Side-chain replacements in a nanobody against a Veillonellaceae S23 ribosomal protein

The target was the S23 ribosomal protein from Veillonellaceae, with this sequence: MNYRRMIVWQKAMQLIDMTYDVVWRLPSEELYALSSQMRRAVVSIASNIAEGTGRGTDKDLRHFMTIARGSATELETQFLICLRLHYMTAEEIRPCMLLLDEIRRMLTILSIRGKA

The starting nanobody, numbered sequentially along its chain rather than by an antibody scheme, was: QVQLQESGGGLVQAGGSLRLSCAASGGTISSYSMGWFRQAPGKEREFVAASSRYTGLGYYADSVRGRFTISRDNAKNTVYLEMNSLKPEDTAVYYCAATLAKSRGLLYPENYAFWGQGTQVTVSS

All structures and binding effects described here were computed rather than measured.

In the first step, the S52→K/L57→Q/R104→V variant was predicted to bind more weakly than the starting design, which remained the current lead. The binder's S52, in CDR2, had hydrogen-bonded to target D21, while nearby L57 lay against target D21, V22, R25, M88 and E92. In CDR3, R104 had rested on target W24. The variant could not be placed reliably, but a longer residue at 52, a polar one at 57 and a shorter one at 104 could each have disturbed a contact.

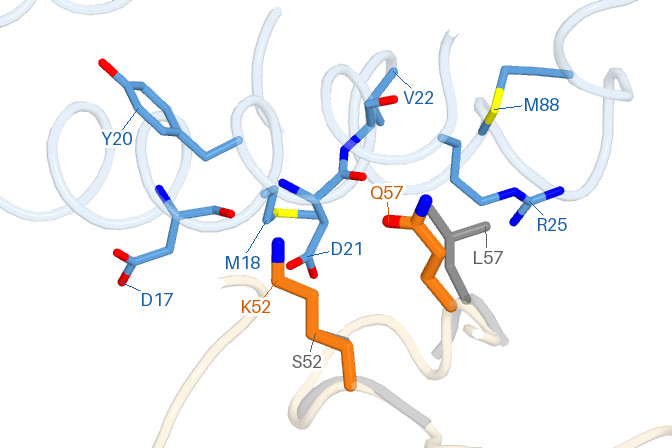
L57→Q and S52→K overlaid on the earlier pose near target D21, V22, R25 and M88, with old side chains gray, new ones orange and target residues blue. Only one of the repeated predictions is pictured each time, with dashes for its possible hydrogen bonds; some don't hold up in repeat predictions, and the text doesn't count them.

With G58→L/L107→G, affinity was expected to decrease relative to the current lead. The binder's G58 had only grazed target R25, whereas L107 had packed against target W24. No dependable pose emerged. Glycine has no side chain with which to cover a tryptophan ring, so lost packing was a plausible cause, although leucine may also have been too bulky at 58.

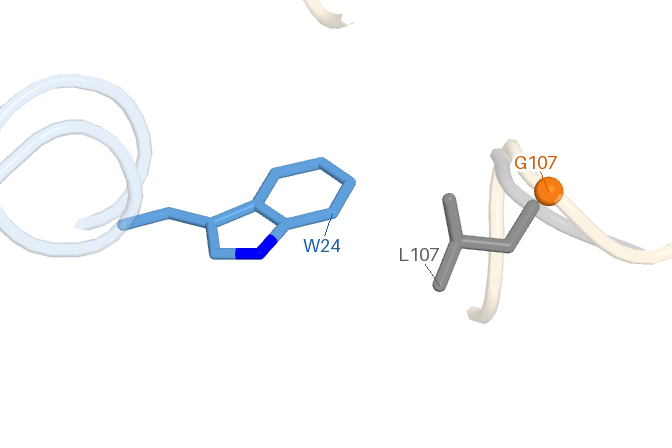
L107→G overlaid on the earlier pose beside target W24.

For L57→F/L107→Y, the model indicated a weaker interface. Both binder leucines had made packing contacts, L57 around target V22 and M88, and L107 on target W24. The variant's placement was uncertain. Aromatic rings offer more nonpolar surface than leucine, but they are larger and flatter, and may not have fitted the same spaces.

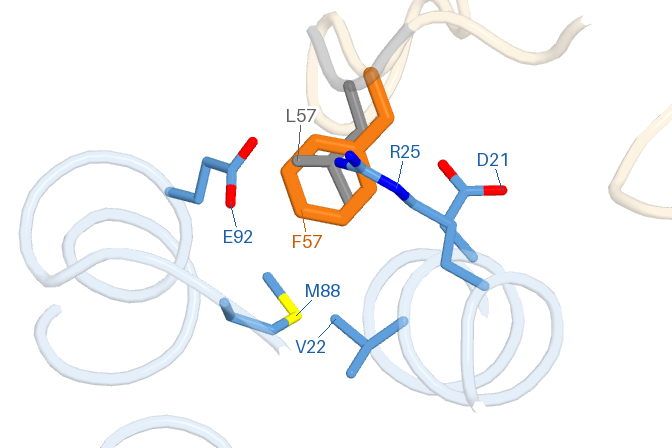
L57→F with target D21, V22, R25, M88 and E92.

For L100→T/K102→F/L106→F, all in CDR3, predicted binding was lower. The binder's L100 had no stable target contact, but K102 had formed a salt bridge with target D17, and L106 had leaned on target W24. Phenylalanine cannot pair with a carboxylate, which suggested one cost, though the new pose was too uncertain to inspect.

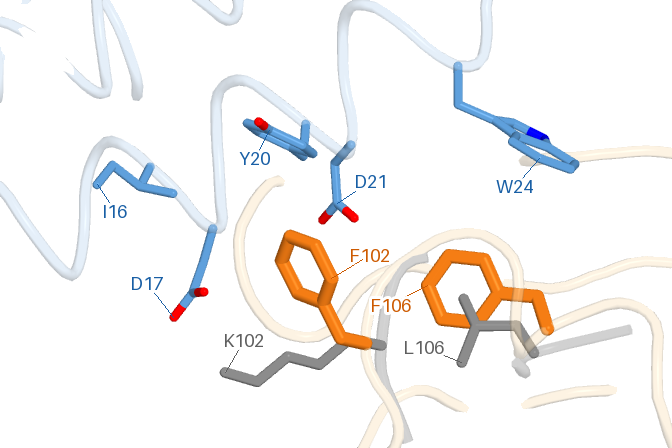
K102→F and L106→F with target D17, Y20, D21 and W24.

Carrying Y54→R/L57→I/R104→Q, the binder was expected to underperform the current lead. Its Y54 had lain across target D17 and M18, L57 had reached the patch around target V22, and R104 had covered part of target W24. Arginine might in principle have paired with target D17, but no convincing complex was obtained. Altered shape at any of the three contacts could have been responsible.

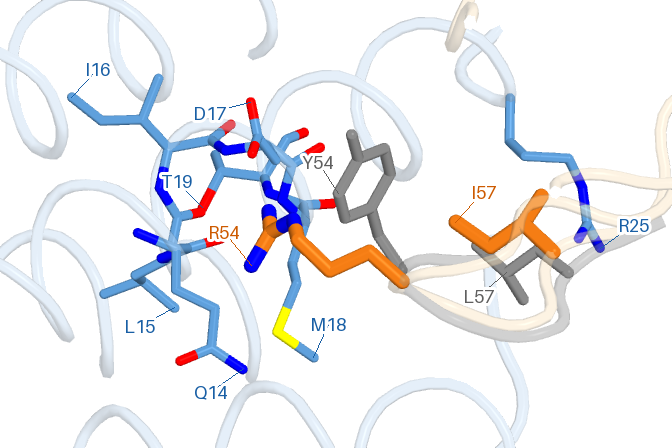
L57→I and Y54→R overlaid on the earlier pose near target D17, M18 and R25.

The next step was S52→D/L106→I. It hurt predicted binding, and the variant had no well-defined position on the target. The binder's S52 hydroxyl had bonded to target D21, and aspartate there would bring two negative charges together. That repulsion seemed a likelier cause than the modest reshaping of binder L106 beside target W24.

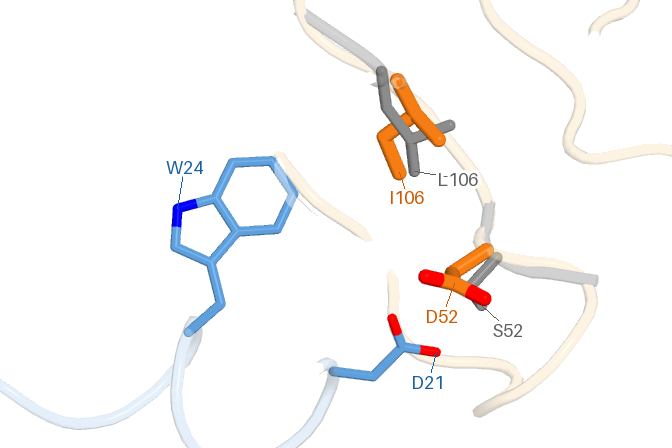
S52→D and L106→I overlaid on the earlier pose with target D21 and W24.

The K102→F/L106→F variant was predicted to bind less strongly than the current lead, again without a trustworthy pose. This repeated the fourth step while leaving binder L100 alone, so the two phenylalanines were sufficient for a loss. Removing the salt bridge to target D17 and crowding target W24 both remained possible explanations.

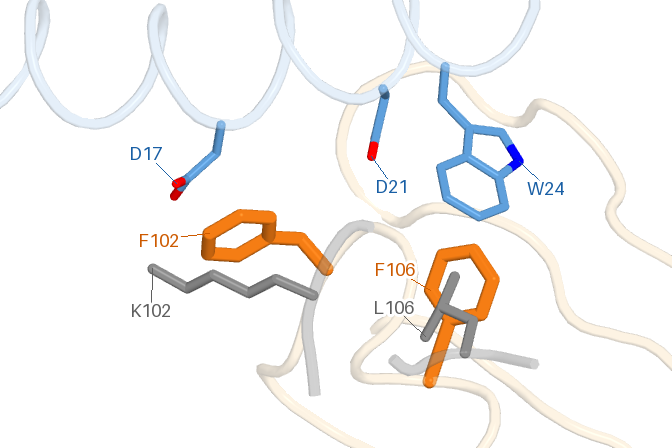
K102→F and L106→F with target D17, D21 and W24.

With Y59→H/S103→Y/L106→I, affinity was expected to increase, and this variant became the current lead. The binder's S103 had only brushed target Y20, D21 and W24. Tyrosine packed against all three and added a hydrogen bond to target D17, its ring and hydroxyl suiting a surface both aromatic and acidic. Binder H59 kept the packing on target W24 and R25 but lacked the old tyrosine's hydrogen bond to the backbone of target D21. Binder I106 no longer held steadily to target W24, and L57 lost its contact with target D21. The new Y103 contacts probably outweighed these losses, although that replacement was not tested alone.

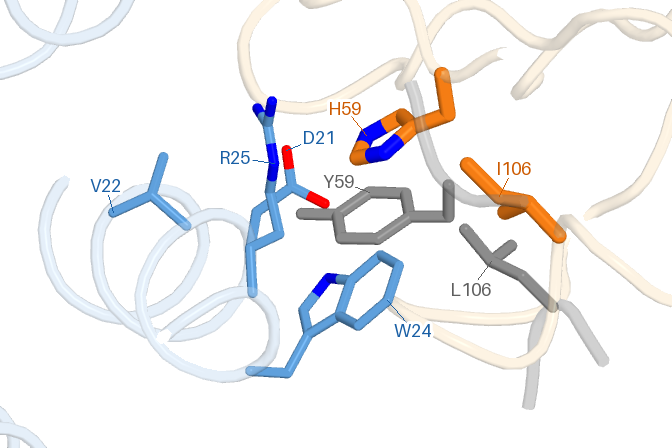
Y59→H and L106→I with target D21, V22, W24 and R25.

For L100→T/G105→D, the model pointed to a stronger interface, and both replacements were carried forward into the current lead. Neither binder position touched the target consistently before or after, so contacts did not explain the gain. An effect on the shape of CDR3 was conceivable. Notably, L100→T had also appeared in the fourth step, a reminder that a result belongs to the whole combination.

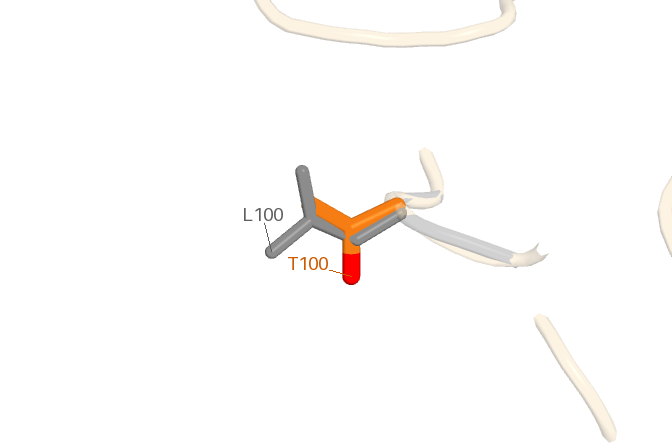
L100→T, with no target residue close enough to be drawn.

For R104→L/L107→I, computed binding was far lower than for the current lead. Both original binder residues had packed on target W24, and the variant could not be positioned with confidence. Leucine lacks arginine's reach and flat guanidinium group, while isoleucine branches closer to the backbone than leucine does. Hydrophobic character alone was apparently not enough around this ring.

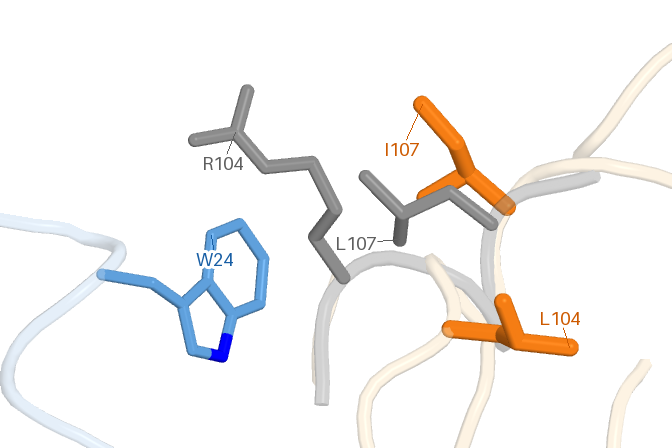
R104→L and L107→I overlaid on the earlier pose beside target W24.

With Y54→F/L57→D included, the binder was expected to fall far behind the current lead. In that lead, binder Y54 lay against target D17, M18 and D21, and L57 packed on target E92. Phenylalanine removed only a hydroxyl, whereas aspartate put a negative charge where leucine had met a glutamate. The latter seemed more disruptive, but the variant gave no reliable pose to support this.

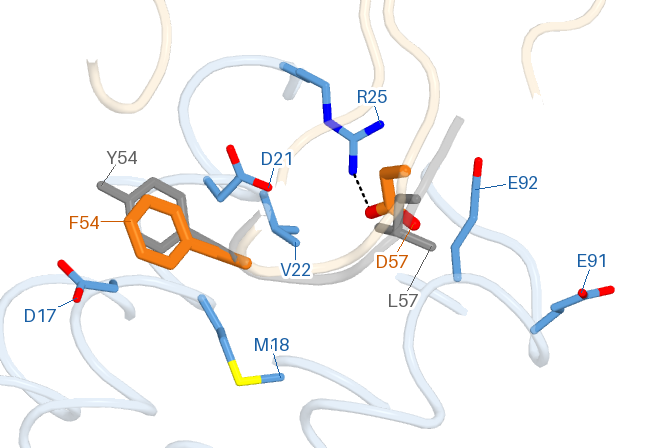
Y54→F and L57→D with target D17, M18, D21 and E92.

Next came S52→E/L57→R, which greatly hurt predicted binding and left the binder's placement unresolved. Glutamate replaced the small serine that bonded to target D21, introducing both bulk and a like charge. Arginine at binder position 57 might have complemented target E92, but target R25 was also nearby, and any attraction evidently did not rescue the pair.

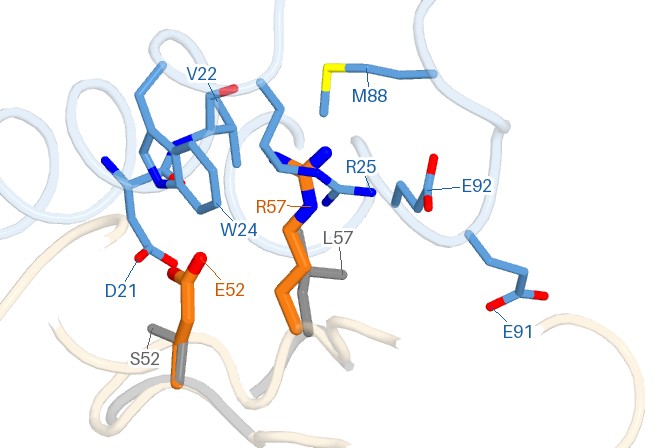
L57→R and S52→E overlaid on the earlier pose near target D21, R25 and E92.

The Y54→L/G58→S variant was predicted to bind much more strongly, and it became the current lead. Binder L54 kept the tyrosine's contacts with target D17 and D21 while giving up target M18. S58, like the glycine before it, only skimmed target R25. The gains appeared elsewhere: binder L57 regained its packing on target V22 and M88, and K102 re-formed its salt bridge with target D17, contacts that had lapsed since the start. A smaller residue at 54 may have let the loops settle better, or serine may have steadied CDR2.

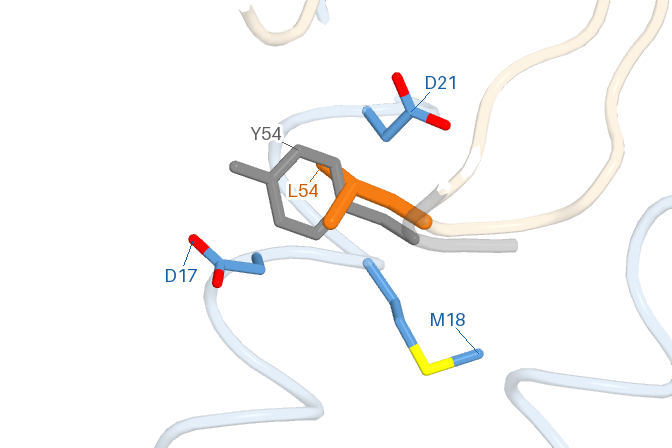
Y54→L with target D17, M18 and D21.

With R104→K/L107→F, affinity was expected to drop sharply, so the current lead was kept. Both new binder residues still packed on target W24, but lysine lacked the hydrogen bond that R104 now made to that residue's backbone. Binder Y103 also lost its packing on target D21, although H59 gained a hydrogen bond there. Keeping the positive charge was thus insufficient in this pair. Arginine's particular geometry may have mattered, or the larger ring at 107 may have displaced the loop.

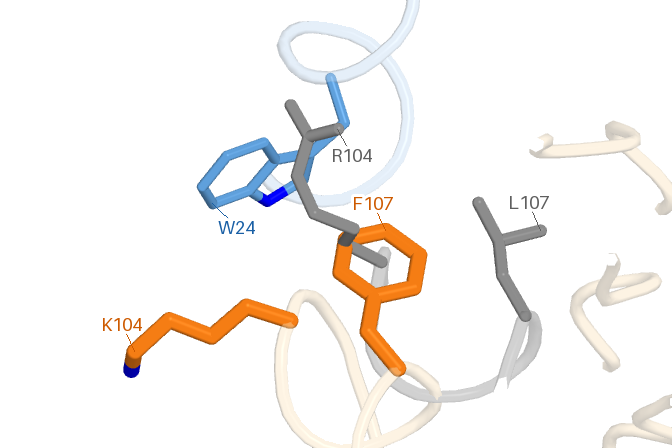
R104→K and L107→F beside target W24.

For S52→R/Y103→R, the model indicated a much weaker interface, with no settled pose. The binder's S52 had bonded to target D21, while Y103 had bonded to target D17 and packed on target D17, Y20, D21 and W24. Two arginines might look well matched to two aspartates, but they probably could not reproduce the fit of a small hydroxyl and a broad ring.

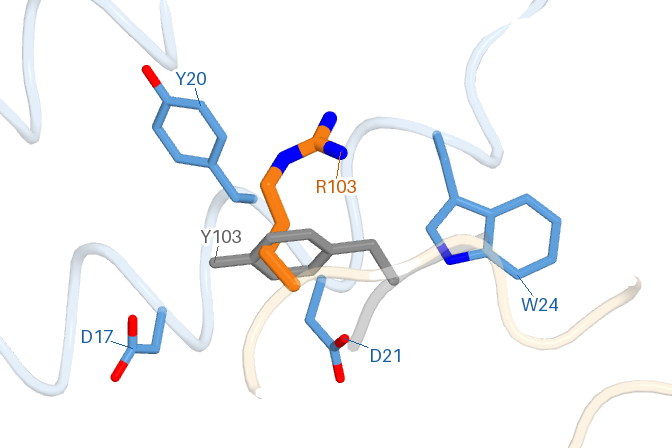
Y103→R with target D17, Y20, D21 and W24.

For L54→Y/T55→G, predicted binding was far lower. The restored binder tyrosine packed on target D17 and M18 instead of D17 and D21. Binder T55 had packed on target M18 and D21 and hydrogen-bonded to D21, whereas glycine made only glancing contact with target M18 and P95. Elsewhere, binder L57 lost target M88, R104 lost its bond to the target W24 backbone, and R65 came near the like-charged target R25. Losing the threonine anchor, restoring the bulkier ring, or both seemed to have shifted the interface.

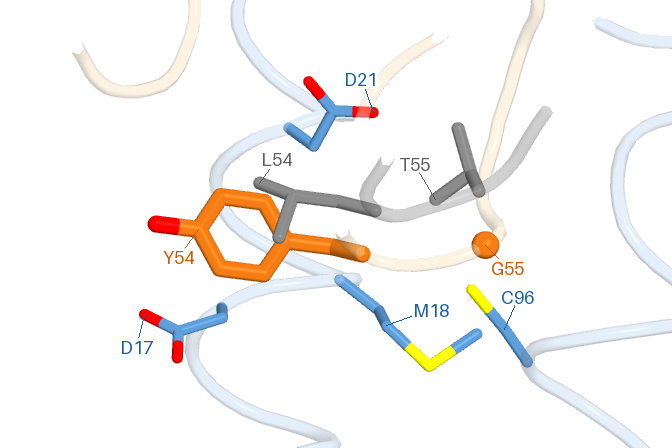
L54→Y and T55→G with target D17, M18, D21 and C96.

Bearing S58→R/R104→Y/L107→I, the binder was expected to trail the current lead by a wide margin. No credible pose was found. Arginine at binder position 58 would bring a positive charge near target R25. The other two replacements changed side chains that had packed on target W24, including the arginine bonded to its backbone, and any of these could have contributed.

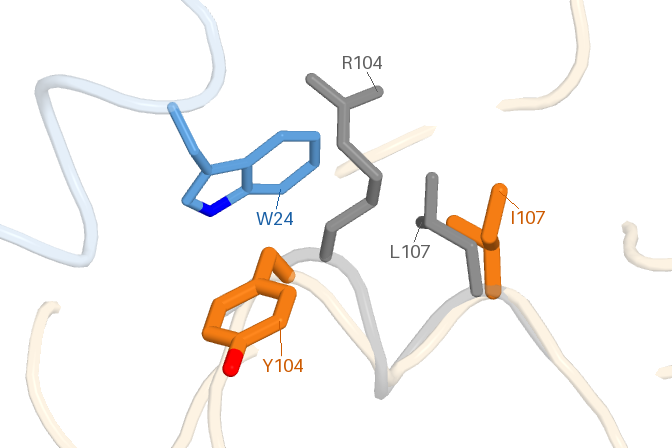
R104→Y and L107→I overlaid on the earlier pose beside target W24.

The best design overall combined Y54→L/G58→S/Y59→H/L100→T/S103→Y/G105→D/L106→I. It had a confidently modelled interface and was predicted to bind far better than the starting nanobody. Its sequence was: QVQLQESGGGLVQAGGSLRLSCAASGGTISSYSMGWFRQAPGKEREFVAASSRLTGLSHYADSVRGRFTISRDNAKNTVYLEMNSLKPEDTAVYYCAATTAKYRDILYPENYAFWGQGTQVTVSS

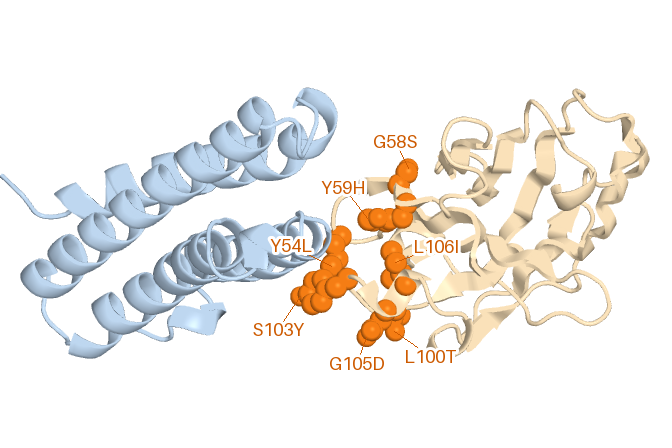
The whole final complex, with the target pale blue, the binder pale orange and the side chains that differ from the start shown as orange spheres.

The predictions favored a binder that covered a mostly helical target surface centered on D17, D21 and W24. For the two aspartates, they favored well-fitted polar partners: the small hydroxyls of binder S52 and T55 at target D21, and the K102 charge and Y103 hydroxyl at target D17. Around target W24, they favored the binder's Y103 ring, H59, L107 and an arginine at 104 that both packed and bonded to the backbone. Leucine suited binder position 54, against target D17 and D21, and position 57, against target V22, R25, M88 and E92. Small serine was accommodated at binder position 58.

The predictions disfavored combinations that placed acidic residues near target D21 or E92, put long side chains at binder positions 52 or 58, or stripped a contact down to glycine. Every variant that replaced binder S52, L57, K102, R104 or L107 was also predicted to bind less well. Since replacements always came in groups, these preferences were inferences, but together they favored keeping those anchors and matching the target's shape over simply adding charge or bulk.